User: The target is a bacterial four helix bundle protein.

Target sequence: MKRQSDENNPVLTKSYDFALKIIEVYKILSDNKEYVLSKQVLRSGTSIGANVEEGIGGHTLRDFAAKFSIAYKEARESKYWLRLLRDSNYLKPEIANTRINDCEELIRLIGAILRTTKQKIADEEKKKNTKNTE

Starting nanobody sequence: QVKLQESGGGLVQPGGSLRLSCASSVPISSLFSMGWYRQAPGKQRELVAGINFLGFTKYADSVKGRFTISRDDAKNTVFLQMNSLTTEDTAVYYCNARDASEDDGEQYWGQGTQVTVSS

Predicted structure:
Amino acid sequence: MKRQSDENNPVLTKSYDFALKIIEVYKILSDNKEYVLSKQVLRSGTSIGANVEEGIGGHTLRDFAAKFSIAYKEARESKYWLRLLRDSNYLKPEIANTRINDCEELIRLIGAILRTTKQKIADEEKKKNTKNTE
Amino acid sequence: QVKLQESGGGLVQPGGSLRLSCASSVPISSLFSMGWYRQAPGKQRELVAGINFLGFTKYADSVKGRFTISRDDAKNTVFLQMNSLTTEDTAVYYCNARDASEDDGEQYWGQGTQVTVSS
């Protein structure tokens, strides 16, 4: 039986699943004695879901936008590390390309959420400006 | 000023169901979030379920799988479907809204509706 969050909050589900897959990438790299880039991708890759959870738990548009902006940056950073690991031959292309595709899906999903959130912030600013012109 | 009106509370047997409604005096699309809190005698008020402006939901662990929050923007109403009720769900249930203020989203509360689960 799936967890309750997977039907209503796909960004929660997908970012958590990605974090688990990045932990597997970290274990592979550590087993092959790569200890530097593996830690970088571990930090950024697991931080995506952590910031998504904090954003959904927040109470204001500002906090929501701030946490999702961080999650977005971490997703882009994770893609950069995965590309380096692939192109330096530390990580087999089959594994790396699958993780890069997962990361690109997160970038698109979080980006769409941010666009909607920023539009709502802009709409609220217009309401304040209309009141002030009276 | 957001005014919230709850309805649907009452007395129900264990294992039963209730559906709570919360009508808003303003379009709920203009709010950041709406949700339900509950307070049993001698206990602190606790979050039960919330839904934000994007439709993202959150639930207390004690109600996951049994309660479902939903919203109907056309009716300016948020619902809490409560299934498989137990005596530990007995409480006053309060509707909550947070406005879309960027910084500190002001909170608004309904008067509360009693839910009593008793055999």
């Amino acid at each position: 039986m799936k967890r309750q969050s997977d039907e209503n909050n796909p960004v929660l589900t997908k970012s958590y699943d990605f974090a688990l897959k990045i932990i597997e990438v970290y274990k592979i790299l550590s087993d092959n004695k790569e200890y530097v880039l593996s830690k970088q991708v571990l930090r950024s890759g697991t931080s995506i879901g952590a910031n998504v959870e904090e954003g959904i738990g927040g109470h204001t548009l500002r906090d929501f936008a701030a946490k999702f902006s961080i999650a977005y940056k971490e997703a882009r950073e994770s893609k950069y590390w995965l590309r380096l690991l692939r192109d330096s031959n530390y990580l087999k292309p089959e594994i790396a390309n699958t993780r890069i595709n997962d990361c690109e899906e997160l970038i698109r999903l979080i980006g769409a959420i941010l666009r909607t959130t920023k539009q709502k912030i802009a709409d609220e600013e217009k309401k304040k400006n209309t009141k002030n012109t009276e | 000023q957001v005014k919230l009106q709850e309805s649907g509370g009452g007395l129900v047997q264990p294992g039963g169901s209730l559906r709570l409604s919360c009508a808003s005096s303003v379009p709920i699309s203009s709010l950041f979030s709406m949700g339900w809190y509950r307070q049993a005698p001698g206990k602190q008020r606790e979050l039960v379920a919330g839904i934000n402006f994007l439709g993202f939901t959150k639930y207390a662990d004690s109600v996951k799988g049994r309660f479902t929050i939903s919203r109907d923007d056309a009716k300016n109403t948020v619902f809490l479907q409560m299934n498989s009720l137990t005596t530990e769900d007995t409480a006053v249930y309060y509707c909550n809204a947070r406005d879309a203020s960027e910084d500190d989203g002001e909170q608004y509360w309904g008067q509360g509706t009693q839910v009593t689960v008793s055999s």

All structures and binding changes here are computed by a model, not measured.

The first design is R98K, numbering sequentially along each chain. In the binder's CDR3, Arg98 lies against the target's His59 and hydrogen bonds to it. What does lysine do?

Advisor: It is predicted to weaken binding greatly, so the starting design remains the reference. The variant cannot be placed reliably on the target. Lysine keeps the charge, so arginine's reach and flat, hydrogen-bonding tip probably matter.

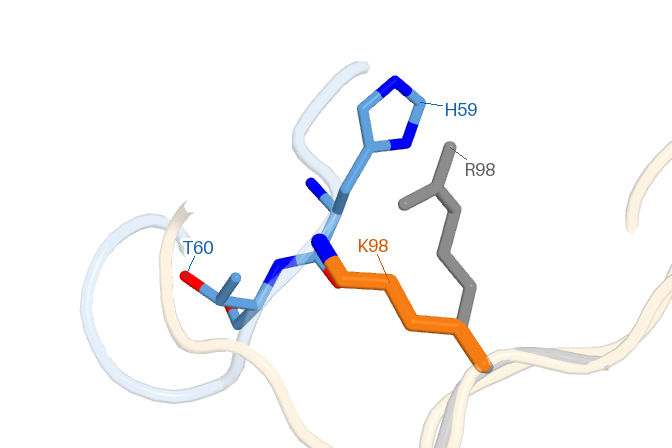
R98K laid onto the earlier pose near target His59 and Thr60, with the old side chain gray, the new one orange and target residues blue. These views use one predicted model apiece and draw its polar contacts as dashes; the description keeps to bonds found in a majority of the models.

User: What about S30D+G55S? Ser30 in CDR1 grazes target Lys120, Glu124 and Lys127, while Gly55 in CDR2 brushes target Asn8 and Asn9.

Advisor: This is a better predicted binder and becomes the reference. Asp30 forms a salt bridge with target Lys127, Ser55 only skims target Asn8, and binder Thr68 gains a hydrogen bond to target Gln4. The charge pair is a plausible cause, though neither substitution is tested alone.

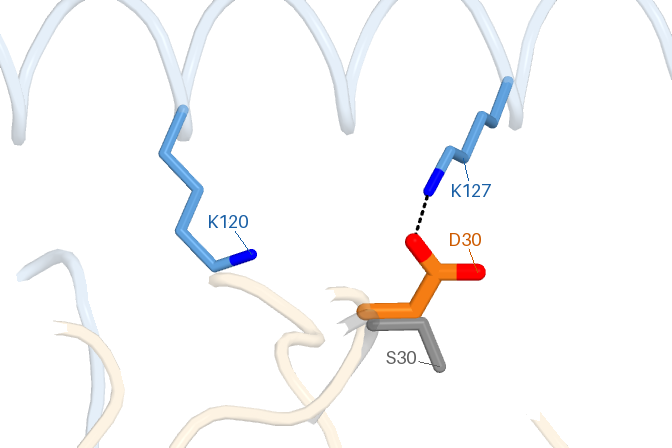
S30D beside target Lys120 and Lys127.

User: Next is F32R. Phe32 in CDR1 rests against target Gly58, His59, Thr60, Leu61 and Phe64.

Advisor: The predicted loss is large, and no dependable binding arrangement emerges. This patch, where a target loop meets a helix, probably suits an aromatic ring better than a flexible, charged side chain.

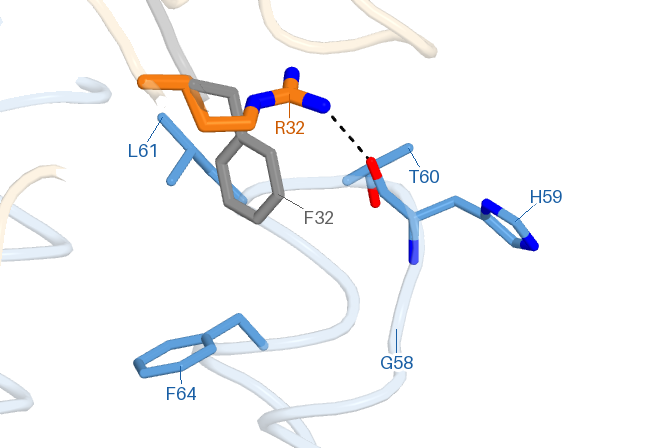
F32R with target Gly58, His59, Thr60, Leu61 and Phe64.

User: And F53L? Phe53 in CDR2 contacts target Leu61, Phe64, Thr117 and Lys120.

Advisor: It is predicted to bind far worse, and its position on the target is uncertain. Leucine is also hydrophobic, but may be too small to span these helical residues as the ring does.

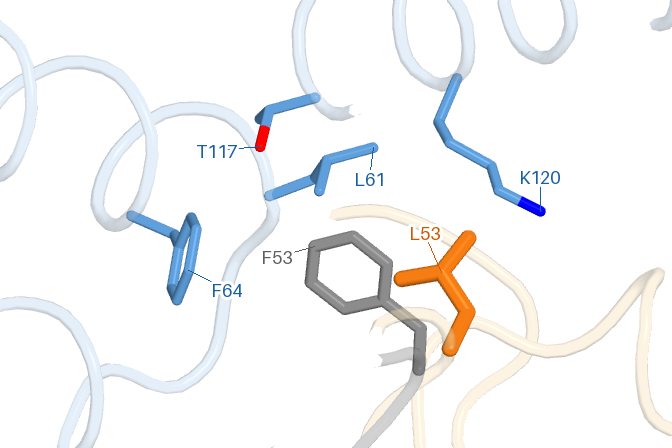
F53L among target Leu61, Phe64, Thr117 and Lys120.

User: How does L31M+S55P fare? Binder Leu31 has only a glancing contact with target Lys120, as binder Ser55 does with target Asn8.

Advisor: It is a poorer predicted binder than the reference. Met31 still grazes target Lys120, Pro55 makes no consistent contact, and binder Thr68 loses its hydrogen bond. Proline might strain CDR2, but the contacts do not show which substitution is responsible.

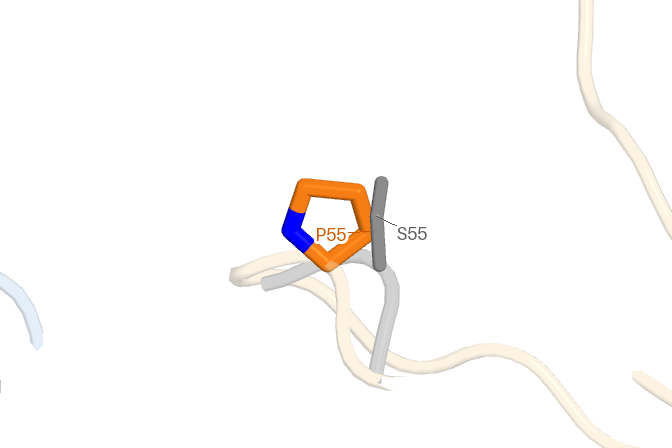
S55P, with no target residue close enough to draw.

User: What happens with D30T+F56E? Binder Asp30 pairs with target Lys127, and Phe56 in CDR2 nestles among target Asn9, Val11, Ile56, Phe64 and Ile113.

Advisor: The pair brings a large predicted loss, with no trustworthy model of the complex. Burying glutamate in a mostly hydrophobic patch is probably costly, although removing Asp30's charge may contribute.

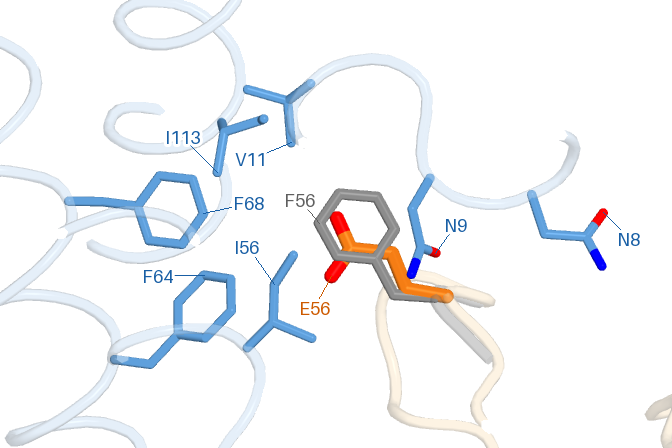
F56E laid onto the earlier pose, with target residues including Asn9, Val11, Ile56, Phe64 and Ile113.

User: Consider S29Y+D30R, both in CDR1. Ser29 has a backbone hydrogen bond to target Lys120, and Asp30 has its salt bridge to target Lys127.

Advisor: This design is predicted to bind much worse. Tyr29 keeps the backbone bond, but Arg30 puts a positive charge near target Lys127, and binder Thr57 loses its backbone bond to target Asn9. Charge repulsion, tyrosine's bulk or both could be responsible.

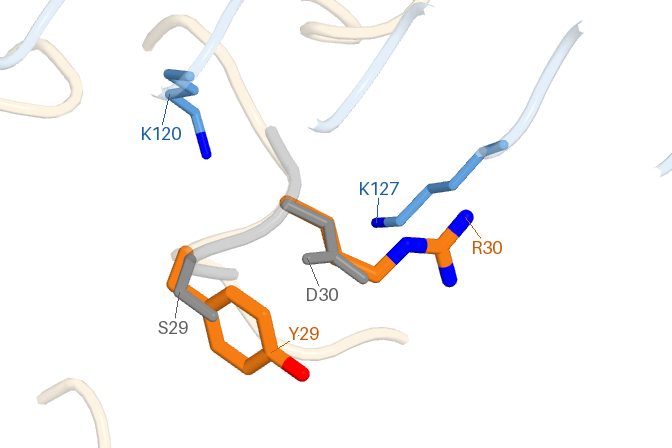
S29Y+D30R near target Lys120 and Lys127.

User: What of F32N? Binder Phe32 covers the target from Gly58 to Leu61, along with Phe64.

Advisor: Asparagine is predicted to weaken binding sharply, leaving no reliable placement. Since a small neutral polar residue and a long charged one fare alike, the ring's broad nonpolar surface is probably what counts.

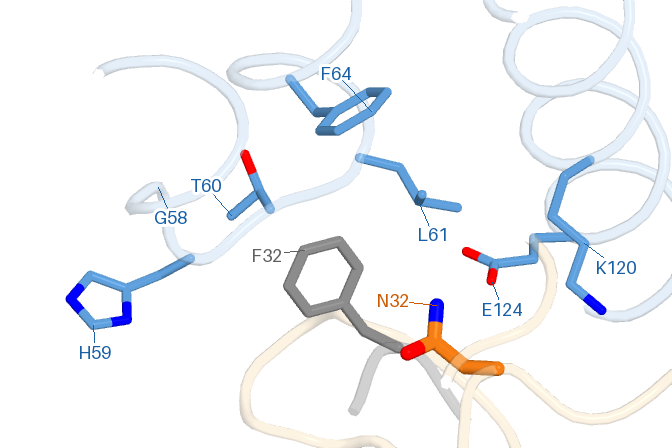
F32N with target Gly58 through Leu61, Phe64, Lys120 and Glu124.

User: Then comes F53V+L54M in CDR2. Phe53 meets target Leu61, Phe64, Thr117 and Lys120, while Leu54 meets target Phe64 and Thr116.

Advisor: The result is a far poorer predicted binder. Val53 retains only target Lys120, while Met54 adds target Thr117 and Lys120 to leucine's contacts. Binder Ser29, Thr68 and Ala100 also lose interactions. Methionine's longer reach apparently cannot replace the missing ring, though its own effect is not isolated.

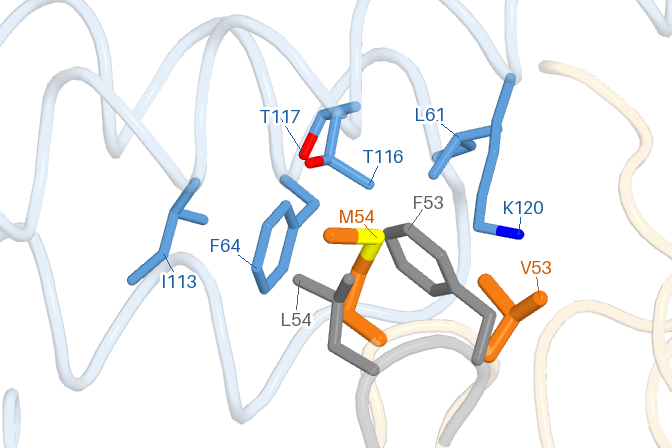
F53V+L54M against target Leu61, Phe64, Ile113, Thr116, Thr117 and Lys120.

User: How about D30R+D103S? Binder Asp30 forms a salt bridge with target Lys127, and Asp103 in CDR3 forms one with target Arg62.

Advisor: Predicted binding is about the same, so the reference stays. Both bridges disappear, with Arg30 just brushing target Lys127 and Ser103 skimming target Thr60. Binder Lys64 gains contact with target Ser5, while binder Thr68 loses its hydrogen bond. Unless the effects cancel, neither bridge seems essential, which casts suspicion on Tyr29 in S29Y+D30R.

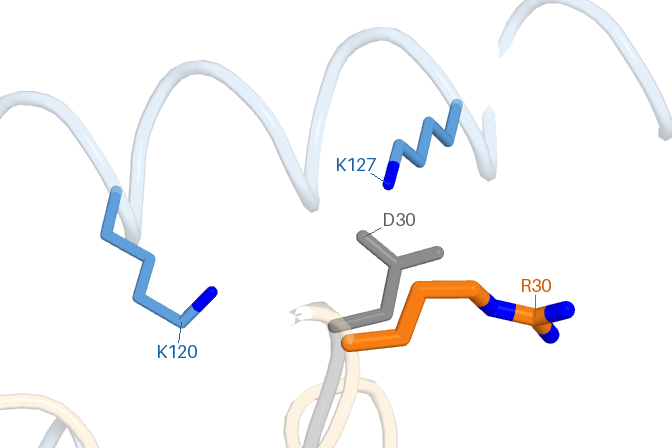
D30R beside target Lys120 and Lys127.

User: What does E102V do? Glu102 in CDR3 lies against target Arg62 and close to target Glu125.

Advisor: It gives a large predicted gain and becomes the reference. Val102 contacts target Arg62 and Ile121, and its backbone hydrogen bonds to that of Arg62. Binder Asp103 also settles against that arginine. The likely benefit is relief of repulsion from target Glu125, together with hydrophobic contact at Ile121.

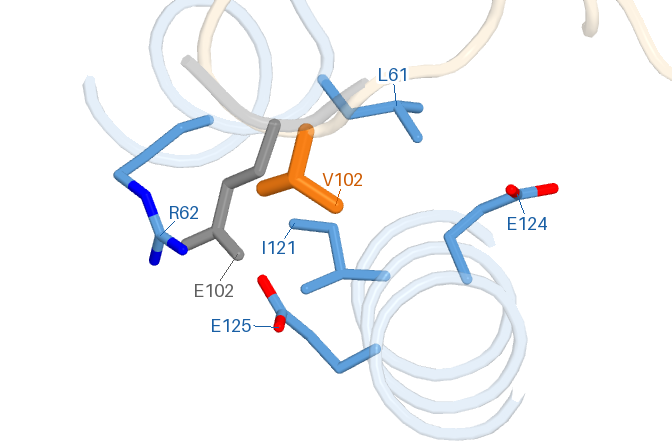
E102V among target Leu61, Arg62, Ile121, Glu124 and Glu125.

User: And D103S alone, on this reference? Binder Asp103 both leans on target Arg62 and forms a salt bridge with it.

Advisor: Predicted binding is essentially unchanged, and the substitution is not carried forward. Ser103 hydrogen bonds to target Arg62. The bridge from binder Asp30 to target Lys127, absent from this reference's model, also reappears. These interactions may offset the lost charge pair.

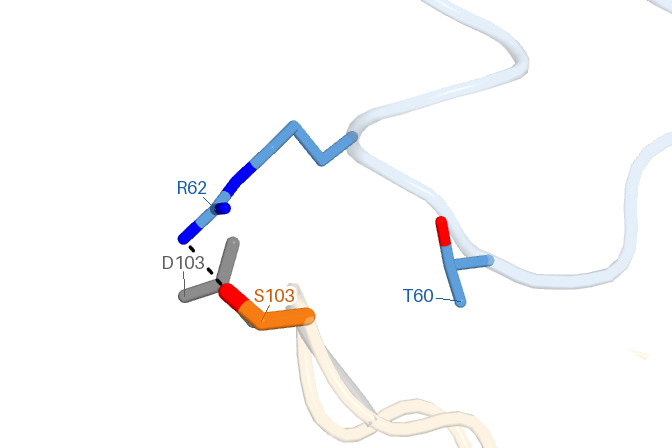
D103S near target Thr60 and Arg62.

User: What about F53L with Val102 in place? Binder Phe53 still touches target Leu61, Phe64, Thr117 and Lys120.

Advisor: Again it is predicted to bind far worse. Leu53 keeps target Leu61 and Lys120 but misses Phe64 and Thr117, and a new hydrogen bond from binder Thr57 to target Asn9 does not compensate. This supports the idea that the ring's size and shape matter.

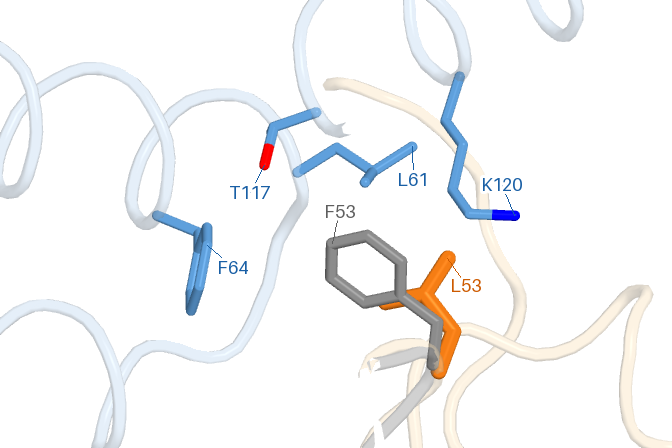
F53L with target Leu61, Phe64, Thr117 and Lys120.

User: How does F53V+V102S compare? Binder Phe53 has those same contacts, and binder Val102 touches target Ile121 and Arg62, with a backbone bond to the latter.

Advisor: It is a much poorer predicted binder. Val53 reaches only target Lys120, and Ser102 merely grazes target Thr60. Among other shifts, binder Ser29 loses its backbone bond, and binder Asp30 pairs with target Lys127 but nears the like-charged Glu124. Both substitutions remove nonpolar contact, so both may contribute.

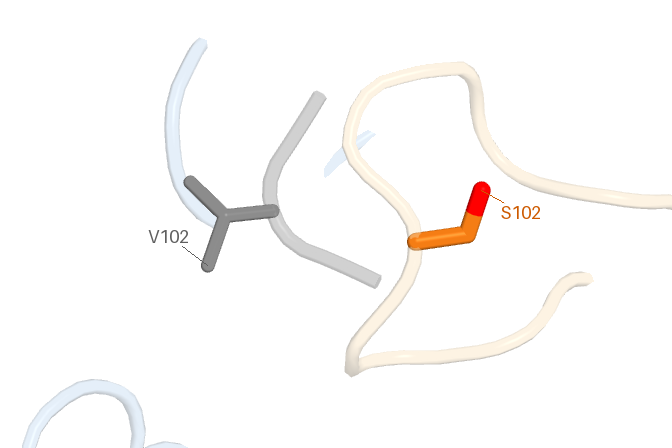
V102S, with the old binder laid onto the new pose and no target residue close enough to draw.

User: What happens with T57I? Thr57 in CDR2 makes a backbone hydrogen bond to target Asn9.

Advisor: There is no clear predicted gain or loss, and the reference stands. Ile57 loses that bond and only brushes target Asn8 and Asn9, suggesting that the bond contributes little.

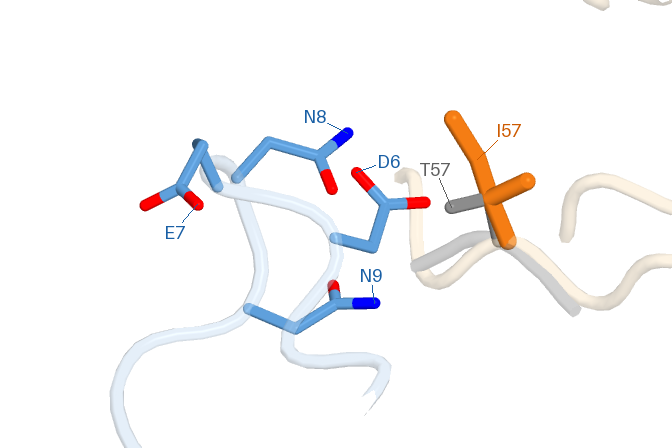
T57I beside target Asp6, Glu7, Asn8 and Asn9.

User: Which design is best overall, and what does this target want from a binder?

Advisor: The best carries S30D+G55S+E102V and is predicted to bind far better than the start.

Final sequence: QVKLQESGGGLVQPGGSLRLSCASSVPISDLFSMGWYRQAPGKQRELVAGINFLSFTKYADSVKGRFTISRDDAKNTVFLQMNSLTTEDTAVYYCNARDASVDDGEQYWGQGTQVTVSS

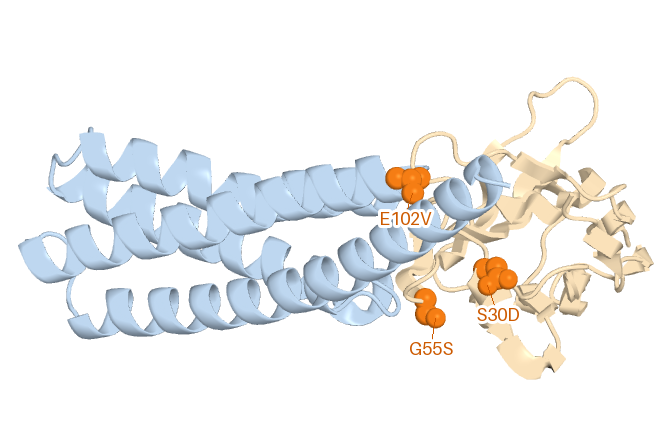
The final complex, with the target pale blue, the binder pale orange and side chains that differ from the start as orange spheres.

The predictions favor aromatic rings at binder positions 32 and 53, against target Leu61 and Phe64, and arginine at 98, against target His59. Binder Phe56 probably belongs to this hydrophobic core too, although it is changed only alongside another substitution. At binder position 102, they favor a nonpolar residue such as valine, which meets target Ile121 without repelling Glu125. Binder Asp30 and Ser55 help as a pair, though the salt bridge seems dispensable, and positions 57 and 103 tolerate the replacements tried.

The predictions argue against smaller aliphatic residues at binder position 53, polar or charged ones at 32, lysine at 98, and negative charge at 102 or, less certainly, at 56.